# Editing a nanobody against a PqqD family protein

The starting design was a 119-residue nanobody directed at a PqqD family protein from Bacteria candidate phyla. All structures and binding outcomes described here were computed, not measured.

Target: MEESFKPRISCRFKIRQDIESWIGFFETRGVLTFNEAGAFIAGQMEGGKTIRQIGEAAKDRFPNMEDPMNEVISIAEQLKEAGLFE

Starting design: QVQLVESGGGLVQPGGSLRLSCAASGFTVYDYNSYWVRQAPGKGPEWLSHMSAYTDSKKYTDSVKGRFTISRDNAKNTLYLQMNSLKPDDTAVYYCVAAEDGAVGPLYWGQGTQVTVSS

Predicted structure:
């Protein structure tokens, strides 16, 4: 996935924290889980930021994250595979 | 192929007990985060309990804390929900749900089992 790509998650997909887990809902059905960093990264995918910019934001928020760019790409690829991009 | 199959639902009187089972195949339950979720008629899903991958850490929503117990039998690759002191408000379809531990991962759902608590 290109670092210049601007991912945009479907407006039907929402991430909420429930029973100490971050759950991603497509409409009313829980379809994905996230950890705290994953939920932050996915929340940046609103169409206005590139993969690179999201990686920079992740590094700023989670300075101990070992490979922010790889994490962002991995999450974006999983969301794309699930059909959750606009 | 990941599958979850719930069983053990049925009709029970108020104050009674049931044990739900969730037989898993295609993955090892110890390696996955596990959940019980229920959906009552006309209501949204309620996430009741969570059991963490690789640990015995267990969490419960307030409505079931002290009455319900999540557990895992790794030898049988099966998740359980022991339900005690059942109330009519516990009437719902109960689902087991599983996900790999990680930054993101898919949720796998069972087909659900009906629990009805009525006199």
């Amino acid at each position: 996935m290109e670092e210049s790509f601007k991912p945009r998650i479907s407006c039907r997909f929402k991430i909420r924290q429930d029973i100490e887990s971050w759950i991603g809902f497509f409409e009313t059905r829980g379809v994905l889980t996230f950890n705290e960093a994953g939920a932050f990264i996915a929340g940046q995918m609103e169409g206005g930021k590139t993969i690179r910019q999201i990686g920079e934001a992740a590094k700023d928020r989670f300075p101990n994250m070992e490979d922010p760019m790889n994490e962002v790409i991995s999450i974006a690829e999983q969301l794309k595979e699930a059909g959750l991009f606009e | 192929q990941v599958q979850l199959v719930e069983s053990g639902g049925g009709l029970v009187q108020p104050g009674g007990s049931l044990r739900l089972s969730c037989a898993a195949s295609g993955f090892t339950v110890y390696d996955y985060n596990s959940y019980w979720v229920r959906q009552a008629p006309g209501k949204g899903p309620e996430w009741l309990s969570h059991m963490s991958a690789y640990t015995d850490s267990k969490k419960y929503t307030d409505s079931v804390k002290g009455r319900f117990t999540i557990s895992r039998d790794n030898a049988k690759n099966t998740l359980y929900l022991q339900m005690n002191s059942l109330k009519p408000d516990d009437t719902a379809v109960y689902y087991c749900v599983a996900a790999e531990d990680g930054a993101v991962g898919p949720l796998y759902w069972g087909q659900g089992t009906q629990v009805t608590v009525s006199s």

Numbering runs sequentially along each chain, not by an antibody scheme. The binder's CDR3 loop lay along a target strand, its backbone hydrogen-bonded to target Val31, Thr33 and Asn35. Binder Tyr35, Trp47 and Lys59 met the target between Asp18 and Ile23, and binder Trp109 bonded to the backbone of target Gly30. Each variant was made from the baseline, the best design so far, and compared with it.

## 1. L107A

Binder Leu107, in CDR3, packed against target Ile23 and Gly30 through Thr33. With L107A, predicted affinity fell below the baseline's. Alanine kept the backbone bond but touched only target Val31, so lost hydrophobic packing was the likely cost.

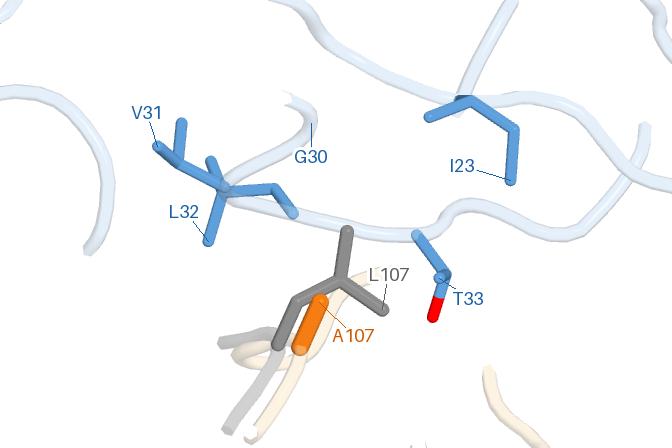
L107A beside target Ile23 and Gly30 through Thr33, with the old side chain gray, the new one orange and target residues blue. Here and below, any dashes link polar atoms that lie close in one sampled model; the text goes by what most predictions agree on, which may be fewer bonds.

## 2. V104L+G105Y

Binder Val104 touched target Leu32, Phe34, Ile75 and Gln78, while Gly105 paired with the backbone of target Thr33. The variant matched the baseline in modelled affinity. Leucine exchanged target Ile75 for Leu79, and tyrosine added no contact.

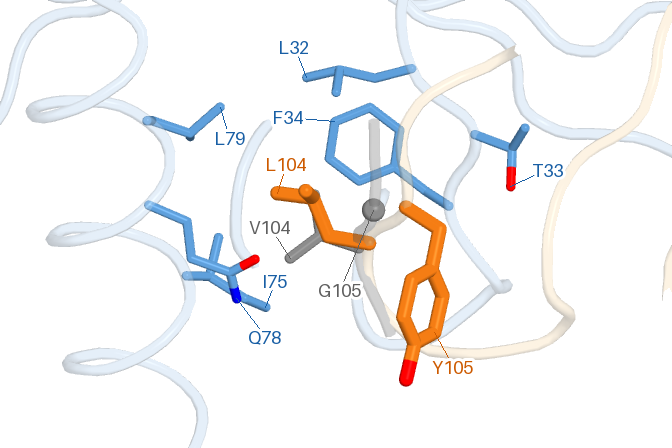
V104L+G105Y near target Leu32, Thr33, Phe34, Ile75, Gln78 and Leu79.

## 3. A103V

Binder Ala103 made only a backbone bond to target Asn35. Swapping in valine left computed binding essentially unaltered. It reached target Asn35 and Ile75, apparently too little packing to matter.

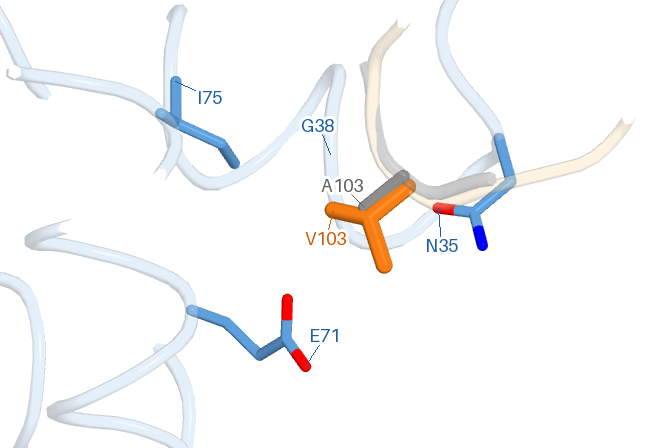
A103V near target Asn35, Gly38, Glu71 and Ile75.

## 4. A103Y

The same alanine, held by its backbone alone, became tyrosine. Predicted binding was stronger. The ring spread across target Asn35, Ala37, Gly38, Met65, Glu71 and Ile75, probably helping by covering this largely helical surface. A103Y entered the baseline.

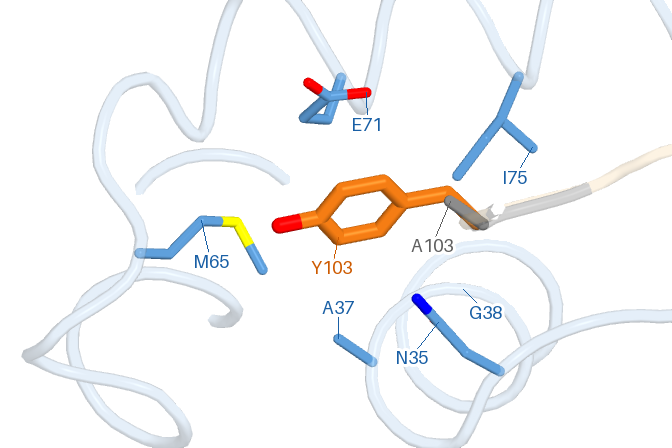
A103Y with target Asn35, Ala37, Gly38, Met65, Glu71 and Ile75.

## 5. Y103H+V104I

These edits replaced the broadly packed binder Tyr103 and its neighbour Val104, which lay against target Leu32, Phe34, Ile75 and Gln78. The model suggested looser binding than the baseline's. Isoleucine added target Leu79, but histidine packed only against Asn35 and Glu71. The smaller, more polar ring may have been responsible, though neither edit was isolated.

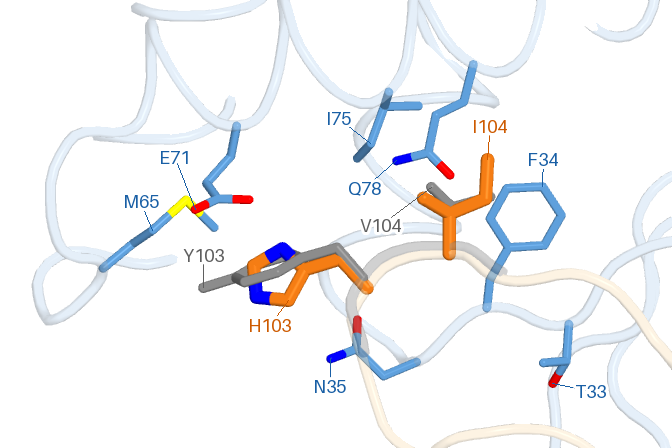
Y103H+V104I near target Thr33 through Asn35, Met65, Glu71, Ile75 and Gln78.

## 6. Y35H+L107W

Binder Tyr35, in CDR1, hydrogen-bonded to target Ser21, and Leu107 rested on the strand around target Val31. The variant's predicted affinity was far lower. The model could not place it reliably on the target, so any crowding by tryptophan remained conjecture.

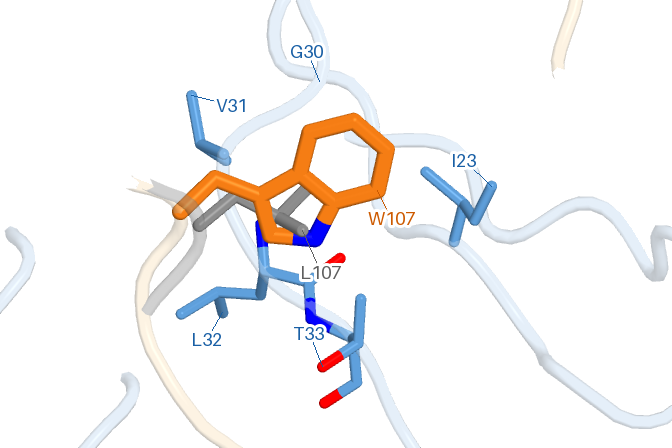
L107W near target Ile23 and Gly30 through Thr33.

## 7. G102A+P106I

Binder Gly102 hydrogen-bonded to target Asn35, and Pro106 grazed target Val31 and Leu32. Modelled affinity increased over the baseline. Alanine kept the backbone pairing, and isoleucine remained peripheral. Elsewhere, binder His50 gained contact with target Ser21, while Trp47 lost target Asp18. A change in the loop's preferred shape might explain the gain, but credit could not be divided. Both edits were carried forward.

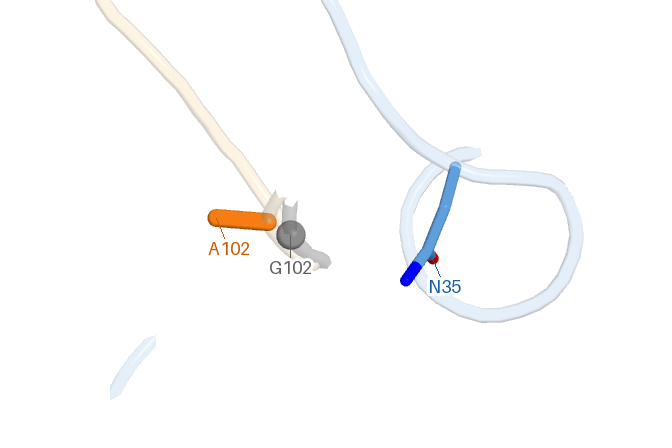
G102A beside target Asn35.

## 8. E100Q

Binder Glu100 only brushed target Thr33. Exchanging it for glutamine had no clear effect on predicted binding. Glutamine was equally marginal, suggesting that the charge mattered little.

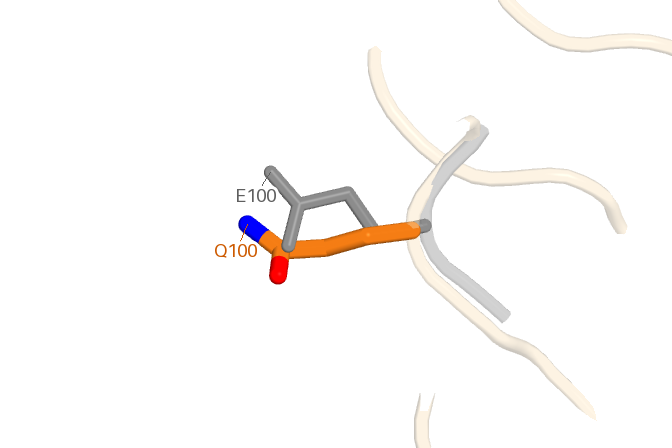
E100Q, with no target residue close enough to draw.

## 9. E100H+L107M

Binder Glu100 sat at the interface's edge, whereas Leu107 packed against target Gly30 through Thr33. Computed binding after the two edits was much weaker. Both replacements kept their predecessors' contacts. Binder His50 lost target Ser21, but it had also done so with E100Q, so the contacts left the drop unexplained.

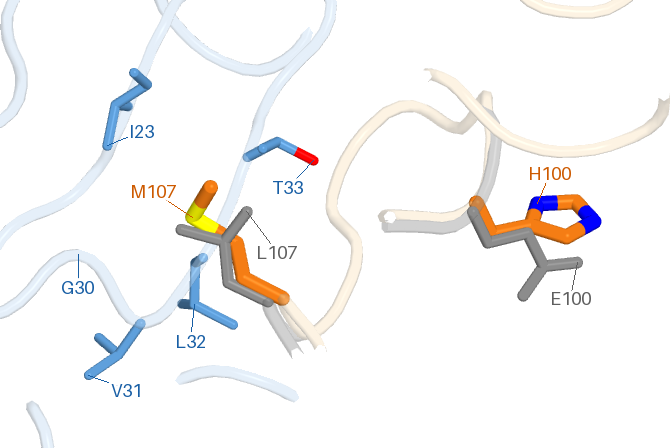
E100H+L107M with target Ile23 and Gly30 through Thr33.

## 10. A102G+Y103A

Both binder residues bonded to the backbone of target Asn35, and Tyr103 also covered the adjoining helices. The prediction was about level with the baseline. Both bonds survived, but Ala103 packed only against target Ile75. Given the earlier gain from tyrosine, this was surprising; the ring's value may depend on the surrounding loop.

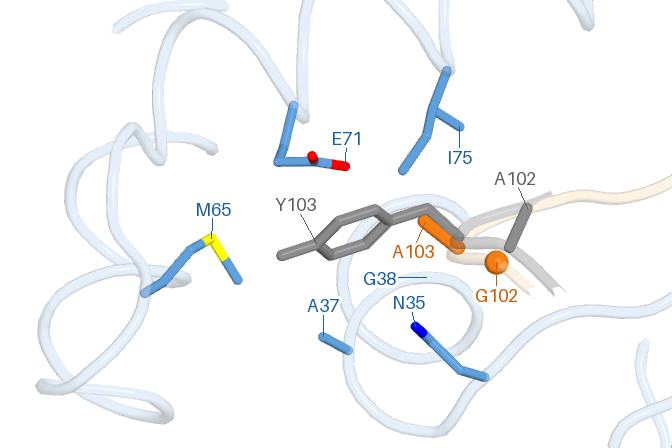
A102G+Y103A near target Asn35, Ala37, Gly38, Met65, Glu71 and Ile75.

## 11. Y103N

Binder Tyr103, spanning the patch between target Asn35 and Ile75, became asparagine. Predicted affinity was lower than the baseline's. Asparagine hydrogen-bonded to target Asn35 and Glu71 but lost most of the packing. A polar group must shed water to form such bonds, so they may have yielded little net benefit.

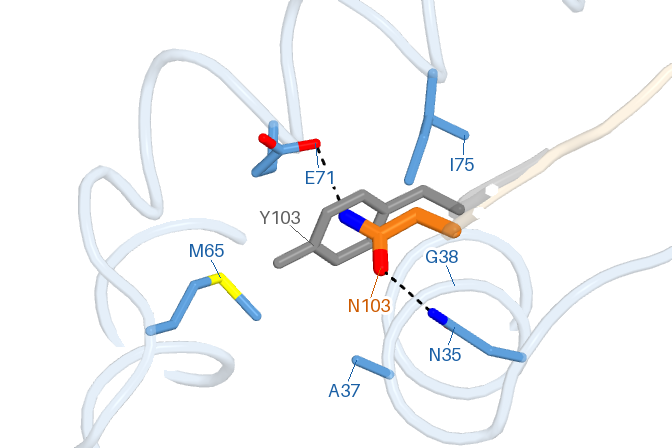
Y103N with target Asn35, Ala37, Gly38, Met65, Glu71 and Ile75.

## 12. I106M

Binder Ile106 made only glancing contact with target Val31 and Leu32. The methionine variant showed sharply decreased modelled affinity. Its contacts, still faint and now including target Thr33, did not explain this. Isoleucine branches next to the backbone and favors extended conformations, so it may have supported the strand pairing.

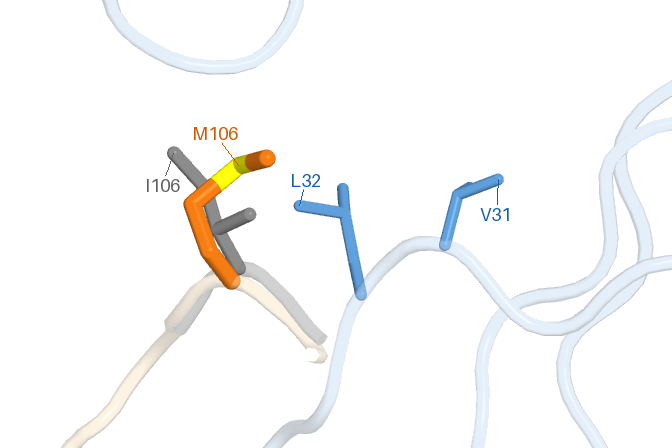
I106M near target Val31 and Leu32.

## 13. S57T+V104A

Binder Ser57, in CDR2, had no persistent target contact, while Val104 touched target Leu32, Phe34 and Gln78. Together, the edits left predicted binding about the same. Threonine stayed clear, alanine retained only target Phe34, and binder Tyr35 gained a hydrogen bond to target Thr33. Either valine's packing mattered little or its loss was offset.

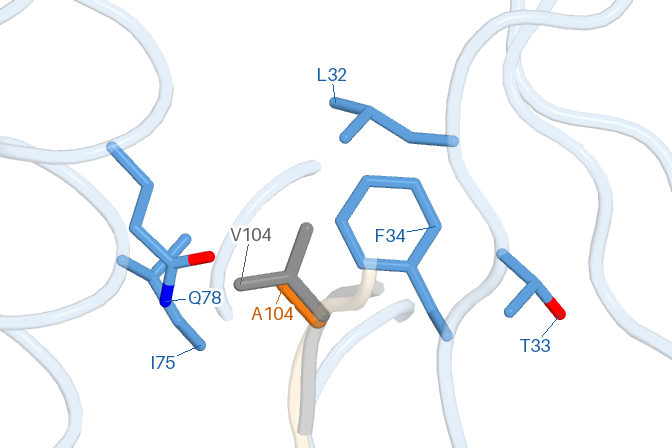
V104A near target Leu32 through Phe34, Ile75 and Gln78.

## 14. Y103H+G105H

Binder Tyr103 covered the helical patch, and Gly105 paired with target Thr33. Computed binding was far weaker with both as histidine. His103 hydrogen-bonded to target Glu71 but lost Ala37, Gly38 and Met65, while His105 added nothing. Either edit could have contributed.

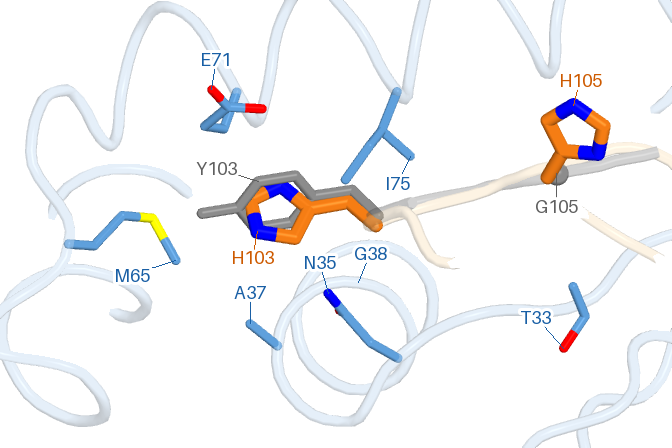
Y103H+G105H near target Thr33, Asn35, Ala37, Gly38, Met65, Glu71 and Ile75.

## 15. Y35R

Binder Tyr35 hydrogen-bonded to target Ser21 and packed against Ser21, Ile23 and Thr33. With arginine, the model pointed to looser binding. Arginine bonded to target Ser21 and Thr33 but lost the ring's packing, and binder Lys59 lost its salt bridge to target Glu20. Both losses plausibly contributed.

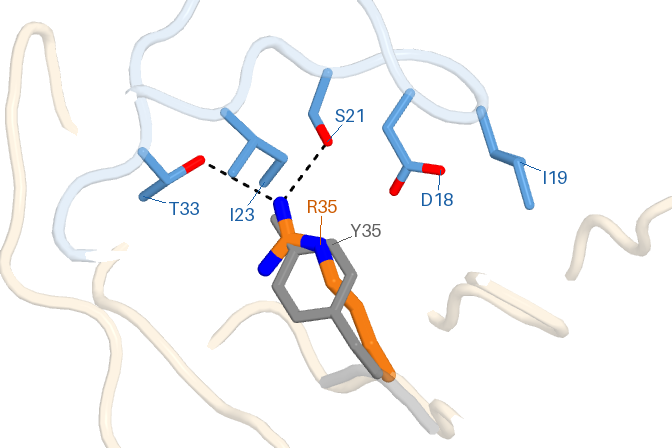
Y35R near target Asp18, Ile19, Ser21, Ile23 and Thr33.

## 16. Y103F

This edit removed the hydroxyl from binder Tyr103 on the helical patch. Predicted affinity was about equal to the baseline's. Phenylalanine reproduced every contact, suggesting that the hydroxyl was dispensable.

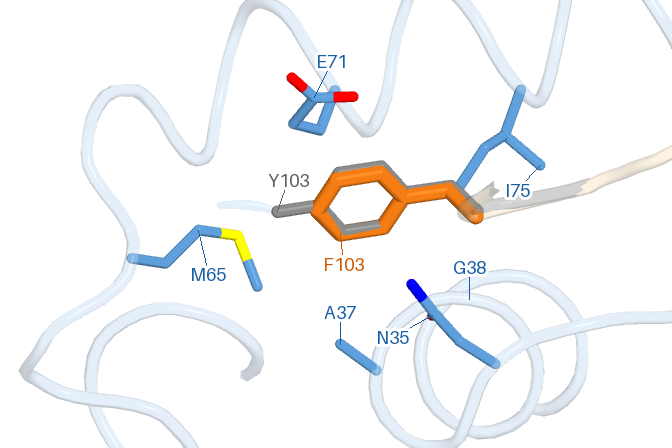
Y103F with target Asn35, Ala37, Gly38, Met65, Glu71 and Ile75.

## 17. G105K

Binder Gly105 met target Thr33 through its backbone alone. The lysine variant's modelled affinity fell far below the baseline's. The bond persisted, and no new contact explained the fall. Size alone seemed an unlikely cause, since tyrosine had been tolerated alongside V104L; the charge may have been unwelcome.

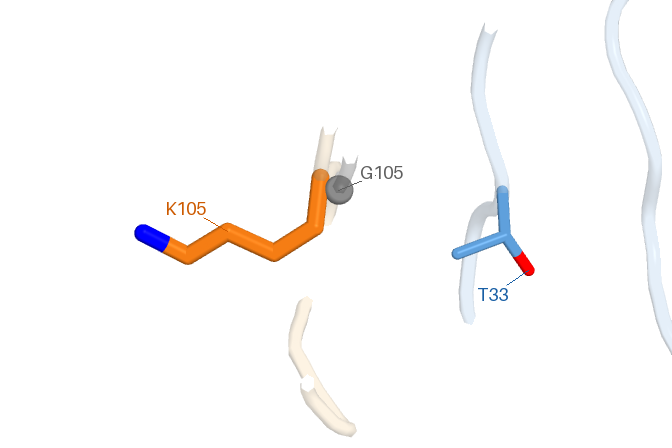
G105K beside target Thr33.

## 18. I106R+L107R

Binder Ile106 skimmed target Val31 and Leu32, and Leu107 packed along the same strand. Introducing both arginines severely impaired predicted binding. No dependable bound structure emerged. Two charges probably suited this largely nonpolar stretch poorly.

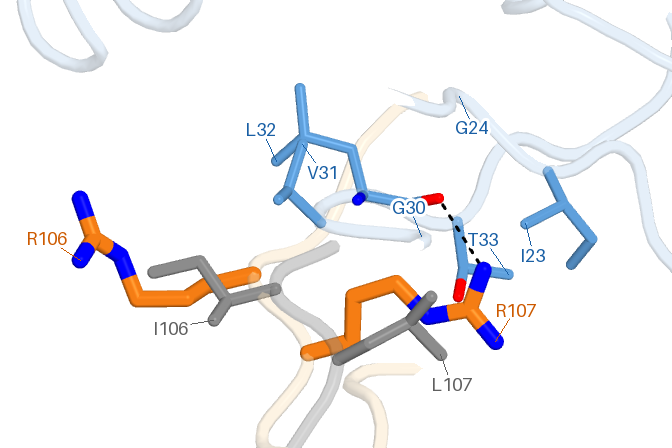
I106R+L107R near target Ile23, Gly24 and Gly30 through Thr33.

## 19. G105S

Binder Gly105, backbone-bonded to target Thr33, became serine. Computed binding was stronger. Serine kept that bond, and binder Tyr35 gained a hydrogen bond to target Thr33. That bond had also appeared with S57T+V104A without a net gain, so serine may additionally have steadied the loop with a small, neutral side chain. G105S was retained.

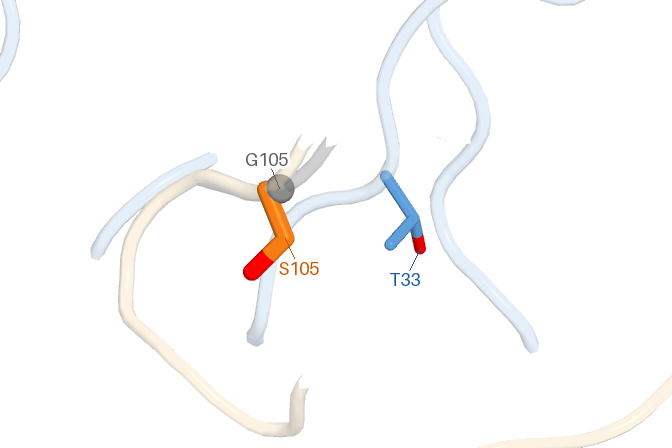
G105S beside target Thr33.

## What the target wants from a binder

The best design carried G102A+A103Y+G105S+P106I and was predicted, with a confidently modelled interface, to bind far better than the start.

Final design: QVQLVESGGGLVQPGGSLRLSCAASGFTVYDYNSYWVRQAPGKGPEWLSHMSAYTDSKKYTDSVKGRFTISRDNAKNTLYLQMNSLKPDDTAVYYCVAAEDAYVSILYWGQGTQVTVSS

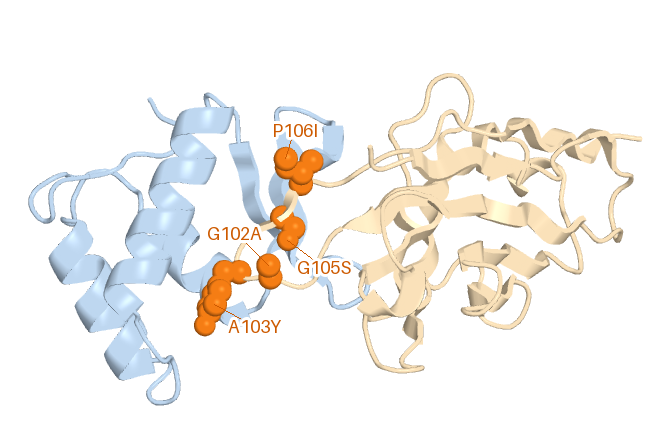
The final complex, with the target pale blue, the binder pale orange and side chains that differ from the start as orange spheres.

The predictions favored a CDR3 whose backbone paired with target Val31, Thr33 and Asn35. Along it, they favored leucine at binder position 107 against the strand, and tyrosine or phenylalanine at 103 against the helices, although alanine there was tolerated alongside Gly102. Serine suited 105, and isoleucine suited 106, introduced with alanine at 102. Position 104 accepted smaller or larger aliphatic residues in paired edits, and 100 accepted glutamine.

Outside CDR3, the predictions favored tyrosine at binder position 35, facing target Ser21 and Thr33. Binder Trp47, His50, Lys59 and Trp109 also supported the modelled interface, but were never varied.

The predictions argued against shortening binder Leu107, and against asparagine at 103, lysine at 105, methionine at 106 and arginine at 35. Histidine at 103 and the other replacements of Leu107 also fared poorly, though only tested in pairs. At 35 and 103, extra hydrogen bonds did not make up for replacing an aromatic ring with a polar side chain.